The target was the Cupin type-2 domain-containing protein from Verrucomicrobiota.

Target sequence: MSFLNLEQLPFVGMSYEFAGEKQGAPFSAYIVTAKPGQGPPLHTHPYVEVAFTLEGCATITVGEETHEVNDGGIVVIPANTPHRFVNTGDATLRQIGIHASPRFIQTNLA

Starting antibody Fv, numbered sequentially along each chain: VH: QVQLVQSGAEVKKPGASVKVSCKAFGYTFTDNAIHWVRQAPGQGLEWVGWIRPRNGITRYAQKFQGRVTMTRDTSISTAYMELSRLRSDDTAVYYCARLSGELFNALDSWGQGTMVTVSS VL: DIQMTQSPSSVSASVGDRVTIACQASQYVNRRVNWYQQRPGKAPQLLIYKASNLNSGVPSRFSGSGSGTDFTLTINSLQPEDFATYYCQQKYSSTSTFGGGTKLEIK

Predicted starting complex, target first:
């Protein structure tokens, strides 16, 4: 059993990384703190991802669809589906992206 | 403490452009978005757009797309709003306002306003 | 853009009265509505952020409530200095929108 704080997790790019394999959890998560204009390139995962927008707004592309998502928004991203987001708001975007895998696996397409 | 000081009143002819400045004091200019809001005489507040000073990203109200440009000069902590192809119904007071820190998500400090008059 | 419909457009009231101003968003905005006070000849000032939180220095006679699409600003025990115009604002989408304003006149 572990008690953790975000500051103890690796911070990479715009996210704290919760690697489930290191913590005995069956999933991994990105805890996103993205500044305006930040976002990953288009990419895929061989598993489902669920993104919960907690604060701010983002433009999210899933497959061929692009939508603005605001706080309270939930996006389910199927396995092997190209996707990305960008913080298109005027303040910090906070999201939690839950990856249905204890290891992060990502294939960048751009 | 936080203060936004705007440039002085402008009188313009239809078809001209105007550029209003907004100098920030009392905080780190690149930390917060600057919003622009106008108010025609006797009318309500109308949102024009925002700029993030750190990287220059902007968003504009659809009404102003193609006529407004927001820029900044981070070396002098100053934001600018330029409105082109002016019409008489652009006569208004133009305010700049600072977006508060992340927890508040509100315009917590406002400039004094800049009157722009467009007349033939 | 999200439309913000504010009512009434004006109201006359006496010192000591309770006044309620309504604001309705054309679509869901969670609690991302702010309220501003503008006294004649002055820039607007922030009163309430995120629907119900008082900005620093705002008297406790002001309160806000609402979530989703329907929001209210309430002034309990109206004071002479509350003569002003009040605006709601949505700060939910990447663009922003103000309500049309409510002018509060003291009898």

All structures were modeled, and every binding effect is a prediction rather than a measurement.

The first design carried VH p.His35Tyr, and versus the starting Fv it was predicted to bind more weakly. His35, in CDR-H1, had hydrogen-bonded to target Asp90. The tyrosine design gave no reliable pose, but the longer side chain probably could not make that bond in the same space.

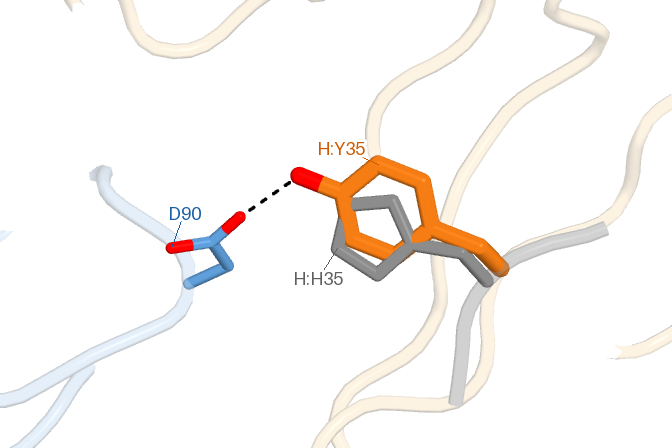
VH p.His35Tyr beside target Asp90, with the old side chain in gray, the new one in orange and the target in blue. Only one of the repeated predictions is pictured each time, with dashes for its possible hydrogen bonds; the text counts only contacts that most of the models share.

Note on VL p.Lys91Tyr: predicted binding went down sharply. Lys91, in CDR-L3, had formed a salt bridge with target Asp90. The new complex could not be modeled with confidence, though a neutral ring would presumably leave that carboxylate without its positive partner.

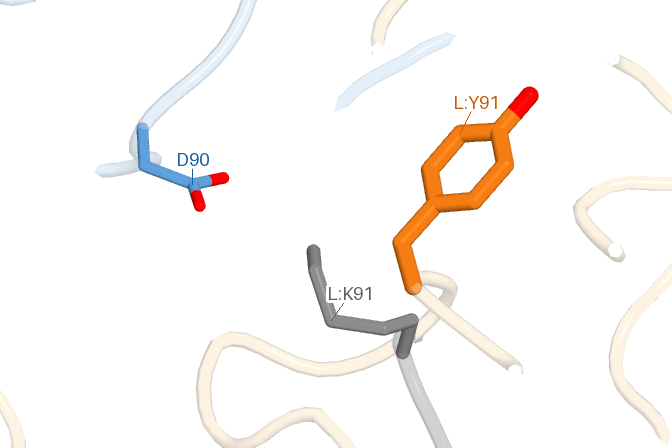
VL p.Lys91Tyr beside target Asp90.

VL p.Asn30Tyr appeared highly detrimental to modeled binding. Asn30, in CDR-L1, had rested against target Asp71 and hydrogen-bonded to it. No dependable pose emerged with tyrosine, which may have been too large for a close polar contact suited to a small amide.

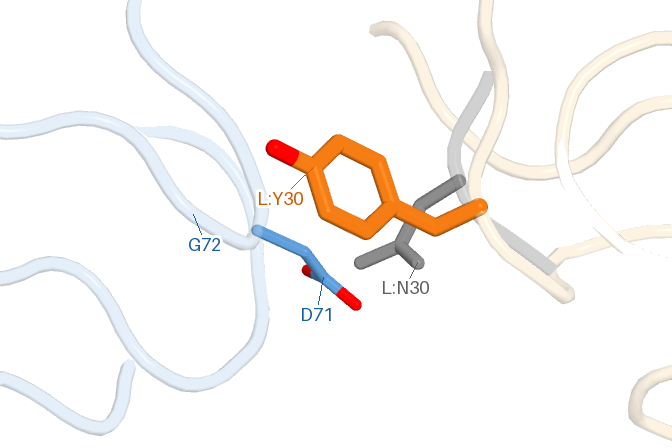
VL p.Asn30Tyr with target Asp71 and Gly72.

As a variant of the starting Fv, VL p.Tyr92Asp was predicted to be a much weaker binder. Tyr92, in CDR-L3, had lain against target Asn70 and Asp71, with its backbone hydrogen-bonded to Asn70. The new pose was uncertain. Aspartate likely gave up the ring's packing surface while bringing a like charge near target Asp71.

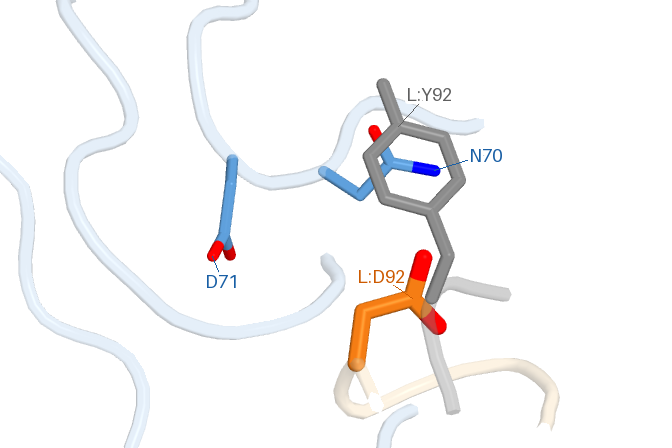
VL p.Tyr92Asp with target Asn70 and Asp71.

The VL p.Ser94Arg design, versus the starting Fv, was computed to bind more weakly. Ser94, in CDR-L3, had hydrogen-bonded to target Glu68 through both backbone and side chain. Arginine can pair with glutamate in principle, but no trustworthy pose was obtained, and its bulk may have disrupted the short-range bonds that serine made.

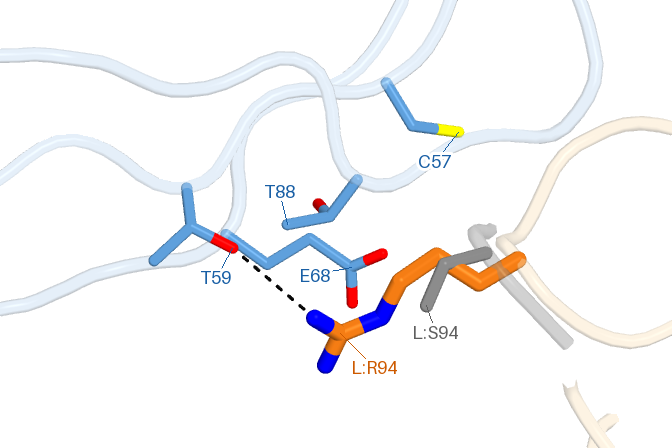
VL p.Ser94Arg with target Cys57, Thr59, Glu68 and Thr88.

With VH p.Leu99His, predicted binding fell steeply. Leu99, in CDR-H3, had packed against target Asp90. The histidine design could not be placed reliably. A rigid polar ring might have disturbed the neighboring binder groups that held this aspartate.

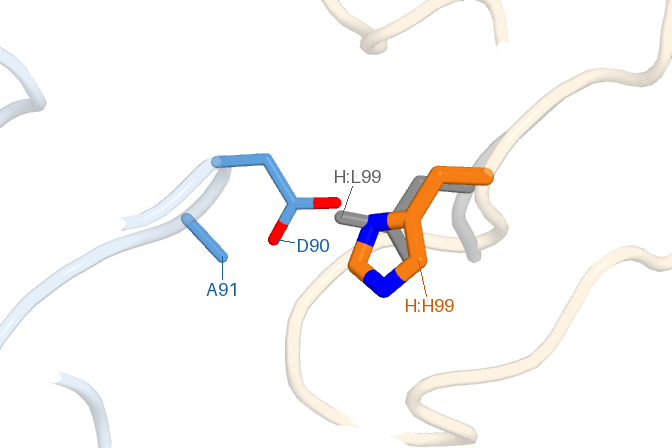
VH p.Leu99His with target Asp90 and Ala91.

VH p.Gly101Glu appeared beneficial to predicted binding, and this design replaced the starting Fv as the current lead. Gly101, in CDR-H3, had made no lasting target contact. Glutamate packed against target Ala91 and Thr92 and hydrogen-bonded to both the backbone and side chain of Thr92, while VH Ala33 came against target Asp90. In exchange, VH Glu102 lost its packing and hydrogen bond with target Thr92 and its salt bridge with target Arg94. A carboxylate seemed better placed to grip this loop from position 101.

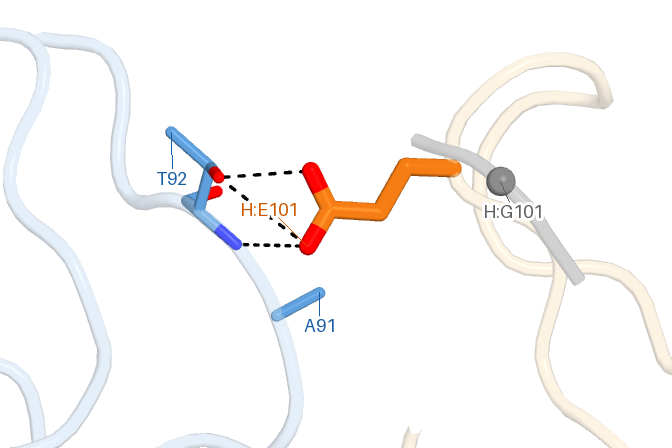
VH p.Gly101Glu with target Ala91 and Thr92.

As a variant of the current lead, VH p.Arg52Lys was predicted to be about as effective a binder, and it was not kept. Arg52, in CDR-H2, had packed against target Pro36 and Asp90 and hydrogen-bonded to the Asp90 backbone. Lysine retained only the Pro36 contact, suggesting that arginine's additional interactions brought little net benefit.

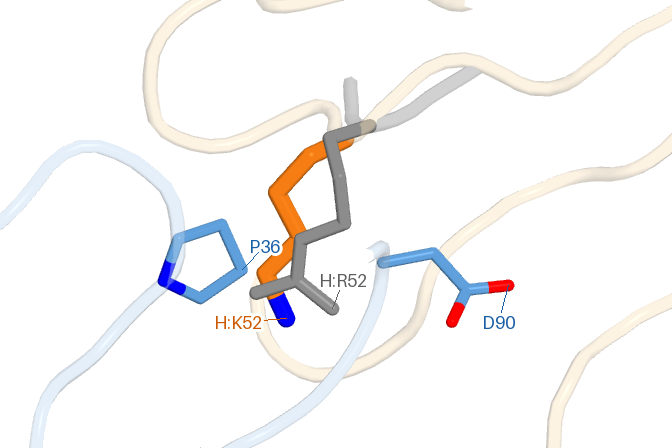
VH p.Arg52Lys with target Pro36 and Asp90.

Set against the current lead, the VL p.Ser93Leu design was expected to bind far more weakly. Ser93, in CDR-L3, had only grazed target Glu68 and Asn70, so lost contacts hardly explained the drop. Leucine may have been too bulky for this spot, but there was no reliable pose to confirm it.

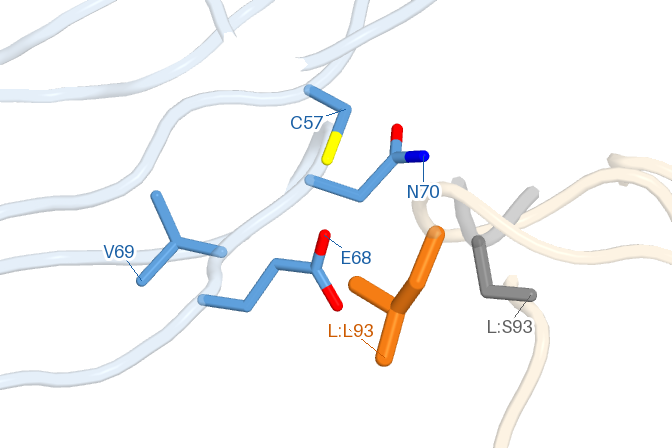
VL p.Ser93Leu with target Cys57, Glu68, Val69 and Asn70.

Note on VL p.Lys91Thr: computed binding dropped far below that of the current lead. The pose was unresolved, but short, neutral threonine could not replace lysine's salt bridge to target Asp90. Since both a large and a small uncharged residue had fared badly, the missing charge was the likeliest cause.

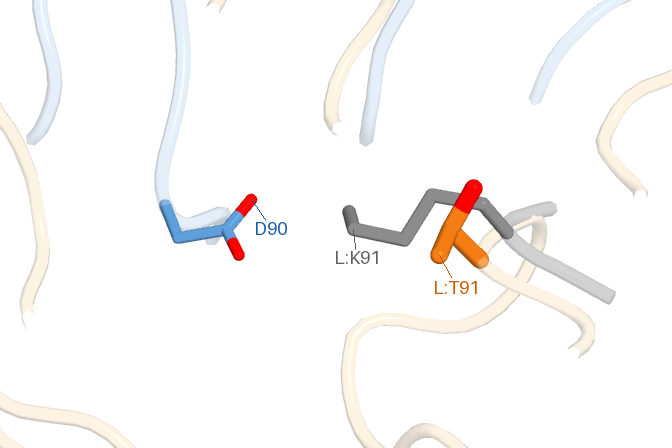
VL p.Lys91Thr beside target Asp90.

VL p.Tyr28Glu appeared detrimental to predicted binding. Tyr28, in CDR-L1, had just brushed target Asp71, and glutamate held no consistent contact, although VL Asn30 gained a hydrogen bond to the Asp71 backbone. These contacts did not account for the decline. Repulsion between the new glutamate and target Asp71 was one possibility.

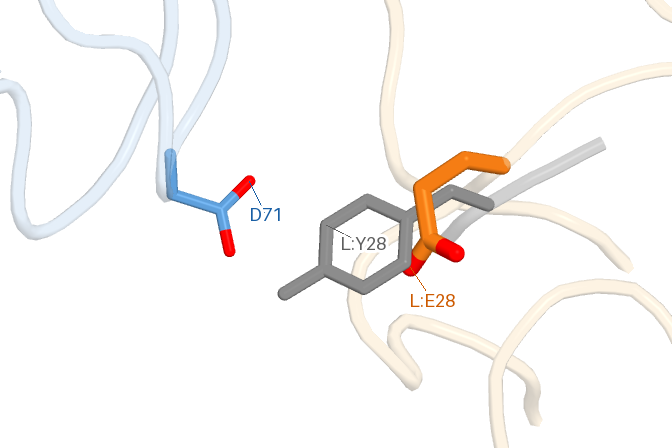
VL p.Tyr28Glu beside target Asp71.

As a variant of the current lead, VL p.Ser93Thr was predicted to be a stronger binder, and it was carried forward alongside VH p.Gly101Glu. Like serine, threonine only lightly touched target Glu68 and Asn70, and it also grazed target Cys57. Neighboring VL Ser94 gained packing against Cys57, while VH Arg52 lost its packing against target Asp90. The added methyl group may have settled CDR-L3 against the target without demanding as much room as leucine.

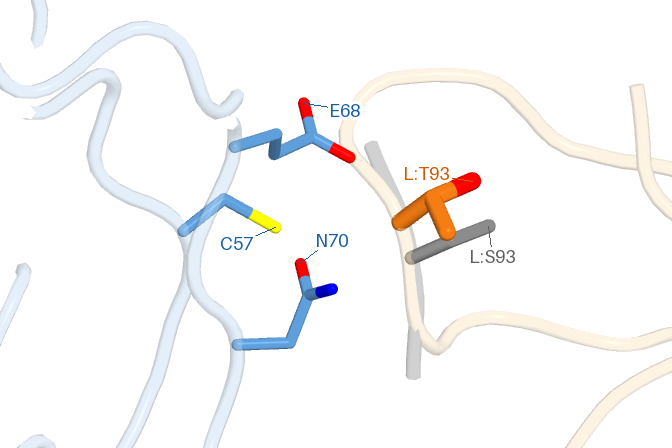
VL p.Ser93Thr with target Cys57, Glu68 and Asn70.

The VL p.Ser94Tyr design, versus the current lead, was modeled as binding much more weakly. Serine had packed against target Cys57 and hydrogen-bonded to target Glu68, whereas tyrosine lay against both without the bond. At target Asp90, VH Arg52 regained its packing and VH Leu99 lost contact. Together with the arginine result at position 94, this suggested that a hydroxyl on a short side chain mattered more than added surface.

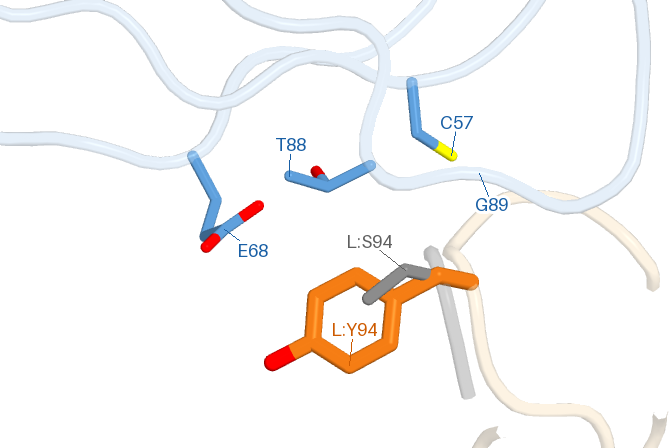
VL p.Ser94Tyr with target Cys57, Glu68, Thr88 and Gly89.

With VH p.Arg52Val, predicted binding went up, and the substitution joined the current lead. By this stage arginine had been packing only against target Pro36, whereas valine met both Pro36 and Asp90. VL Asn30 also gained packing against target Asp71, and VH Leu99 lost its contact with target Asp90. As lysine had changed little, a compact nonpolar group plausibly filled this space better than either long, flexible cation.

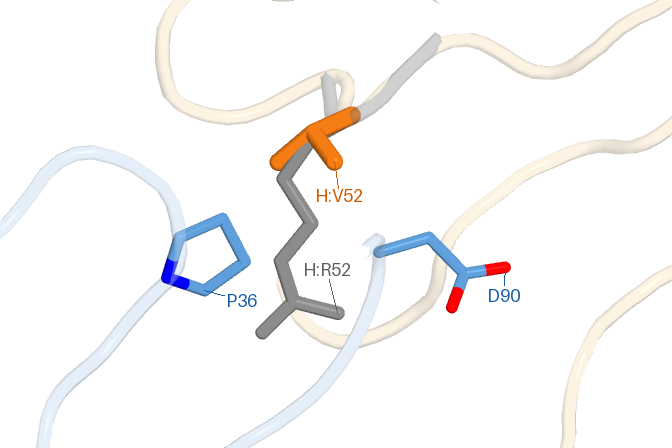
VH p.Arg52Val with target Pro36 and Asp90.

VL p.Tyr92Ser appeared severely detrimental to computed binding. Tyrosine had covered target Asn70 and Asp71 and hydrogen-bonded to the Asp71 backbone, while serine kept no stable contact. VL Arg32 gained packing against target Asn70, but both it and VL Asn30 stopped packing against Asp71, and VL Ser94 came away from target Cys57. As with aspartate at position 92, the result implied that the ring was needed, perhaps also to support its neighbors.

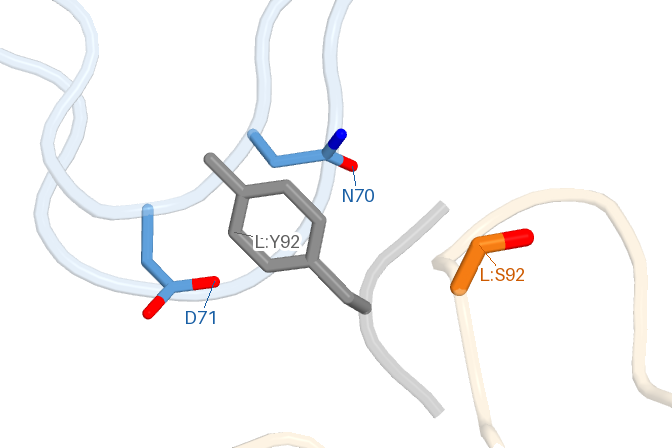
VL p.Tyr92Ser with target Asn70 and Asp71.

The best design overall combined VH p.Gly101Glu, VL p.Ser93Thr and VH p.Arg52Val. It was predicted to bind far better than the starting Fv, and its interface was modeled with confidence.

Final sequence: VH: QVQLVQSGAEVKKPGASVKVSCKAFGYTFTDNAIHWVRQAPGQGLEWVGWIVPRNGITRYAQKFQGRVTMTRDTSISTAYMELSRLRSDDTAVYYCARLSEELFNALDSWGQGTMVTVSS VL: DIQMTQSPSSVSASVGDRVTIACQASQYVNRRVNWYQQRPGKAPQLLIYKASNLNSGVPSRFSGSGSGTDFTLTINSLQPEDFATYYCQQKYTSTSTFGGGTKLEIK

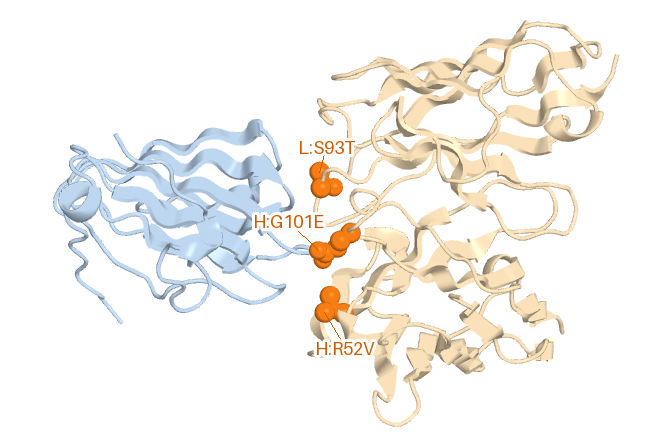
The whole final complex, with the target in pale blue, the binder in pale orange and the side chains that differ from the start as orange spheres.

The predictions favored a binder that held two acidic target loops, around Asp90 and Asp71. Target Asp90 was best served by a positive charge at VL Lys91 and a compact hydrogen-bonding ring at VH His35, with packing from VH Ala33, Trp50 and a small nonpolar Val52, which also met target Pro36. A carboxylate at VH Glu101 suited target Thr92. VH Asn55 and Arg59 bonded to the backbones of target Pro36 and Thr88, respectively, though neither was varied.

Around target Asn70 and Asp71, the models favored an aromatic ring at VL Tyr92 and a small amide at VL Asn30, alongside a salt bridge from VL Arg32. Near target Cys57 and Glu68, they preferred the small hydroxyl side chains of VL Thr93 and Ser94. They argued against bulky replacements at VL 30, 93 and 94 or VH 35, histidine at VH 99, acidic residues at VL 28 or 92, and removal of either the charge at VL 91 or the ring at VL 92.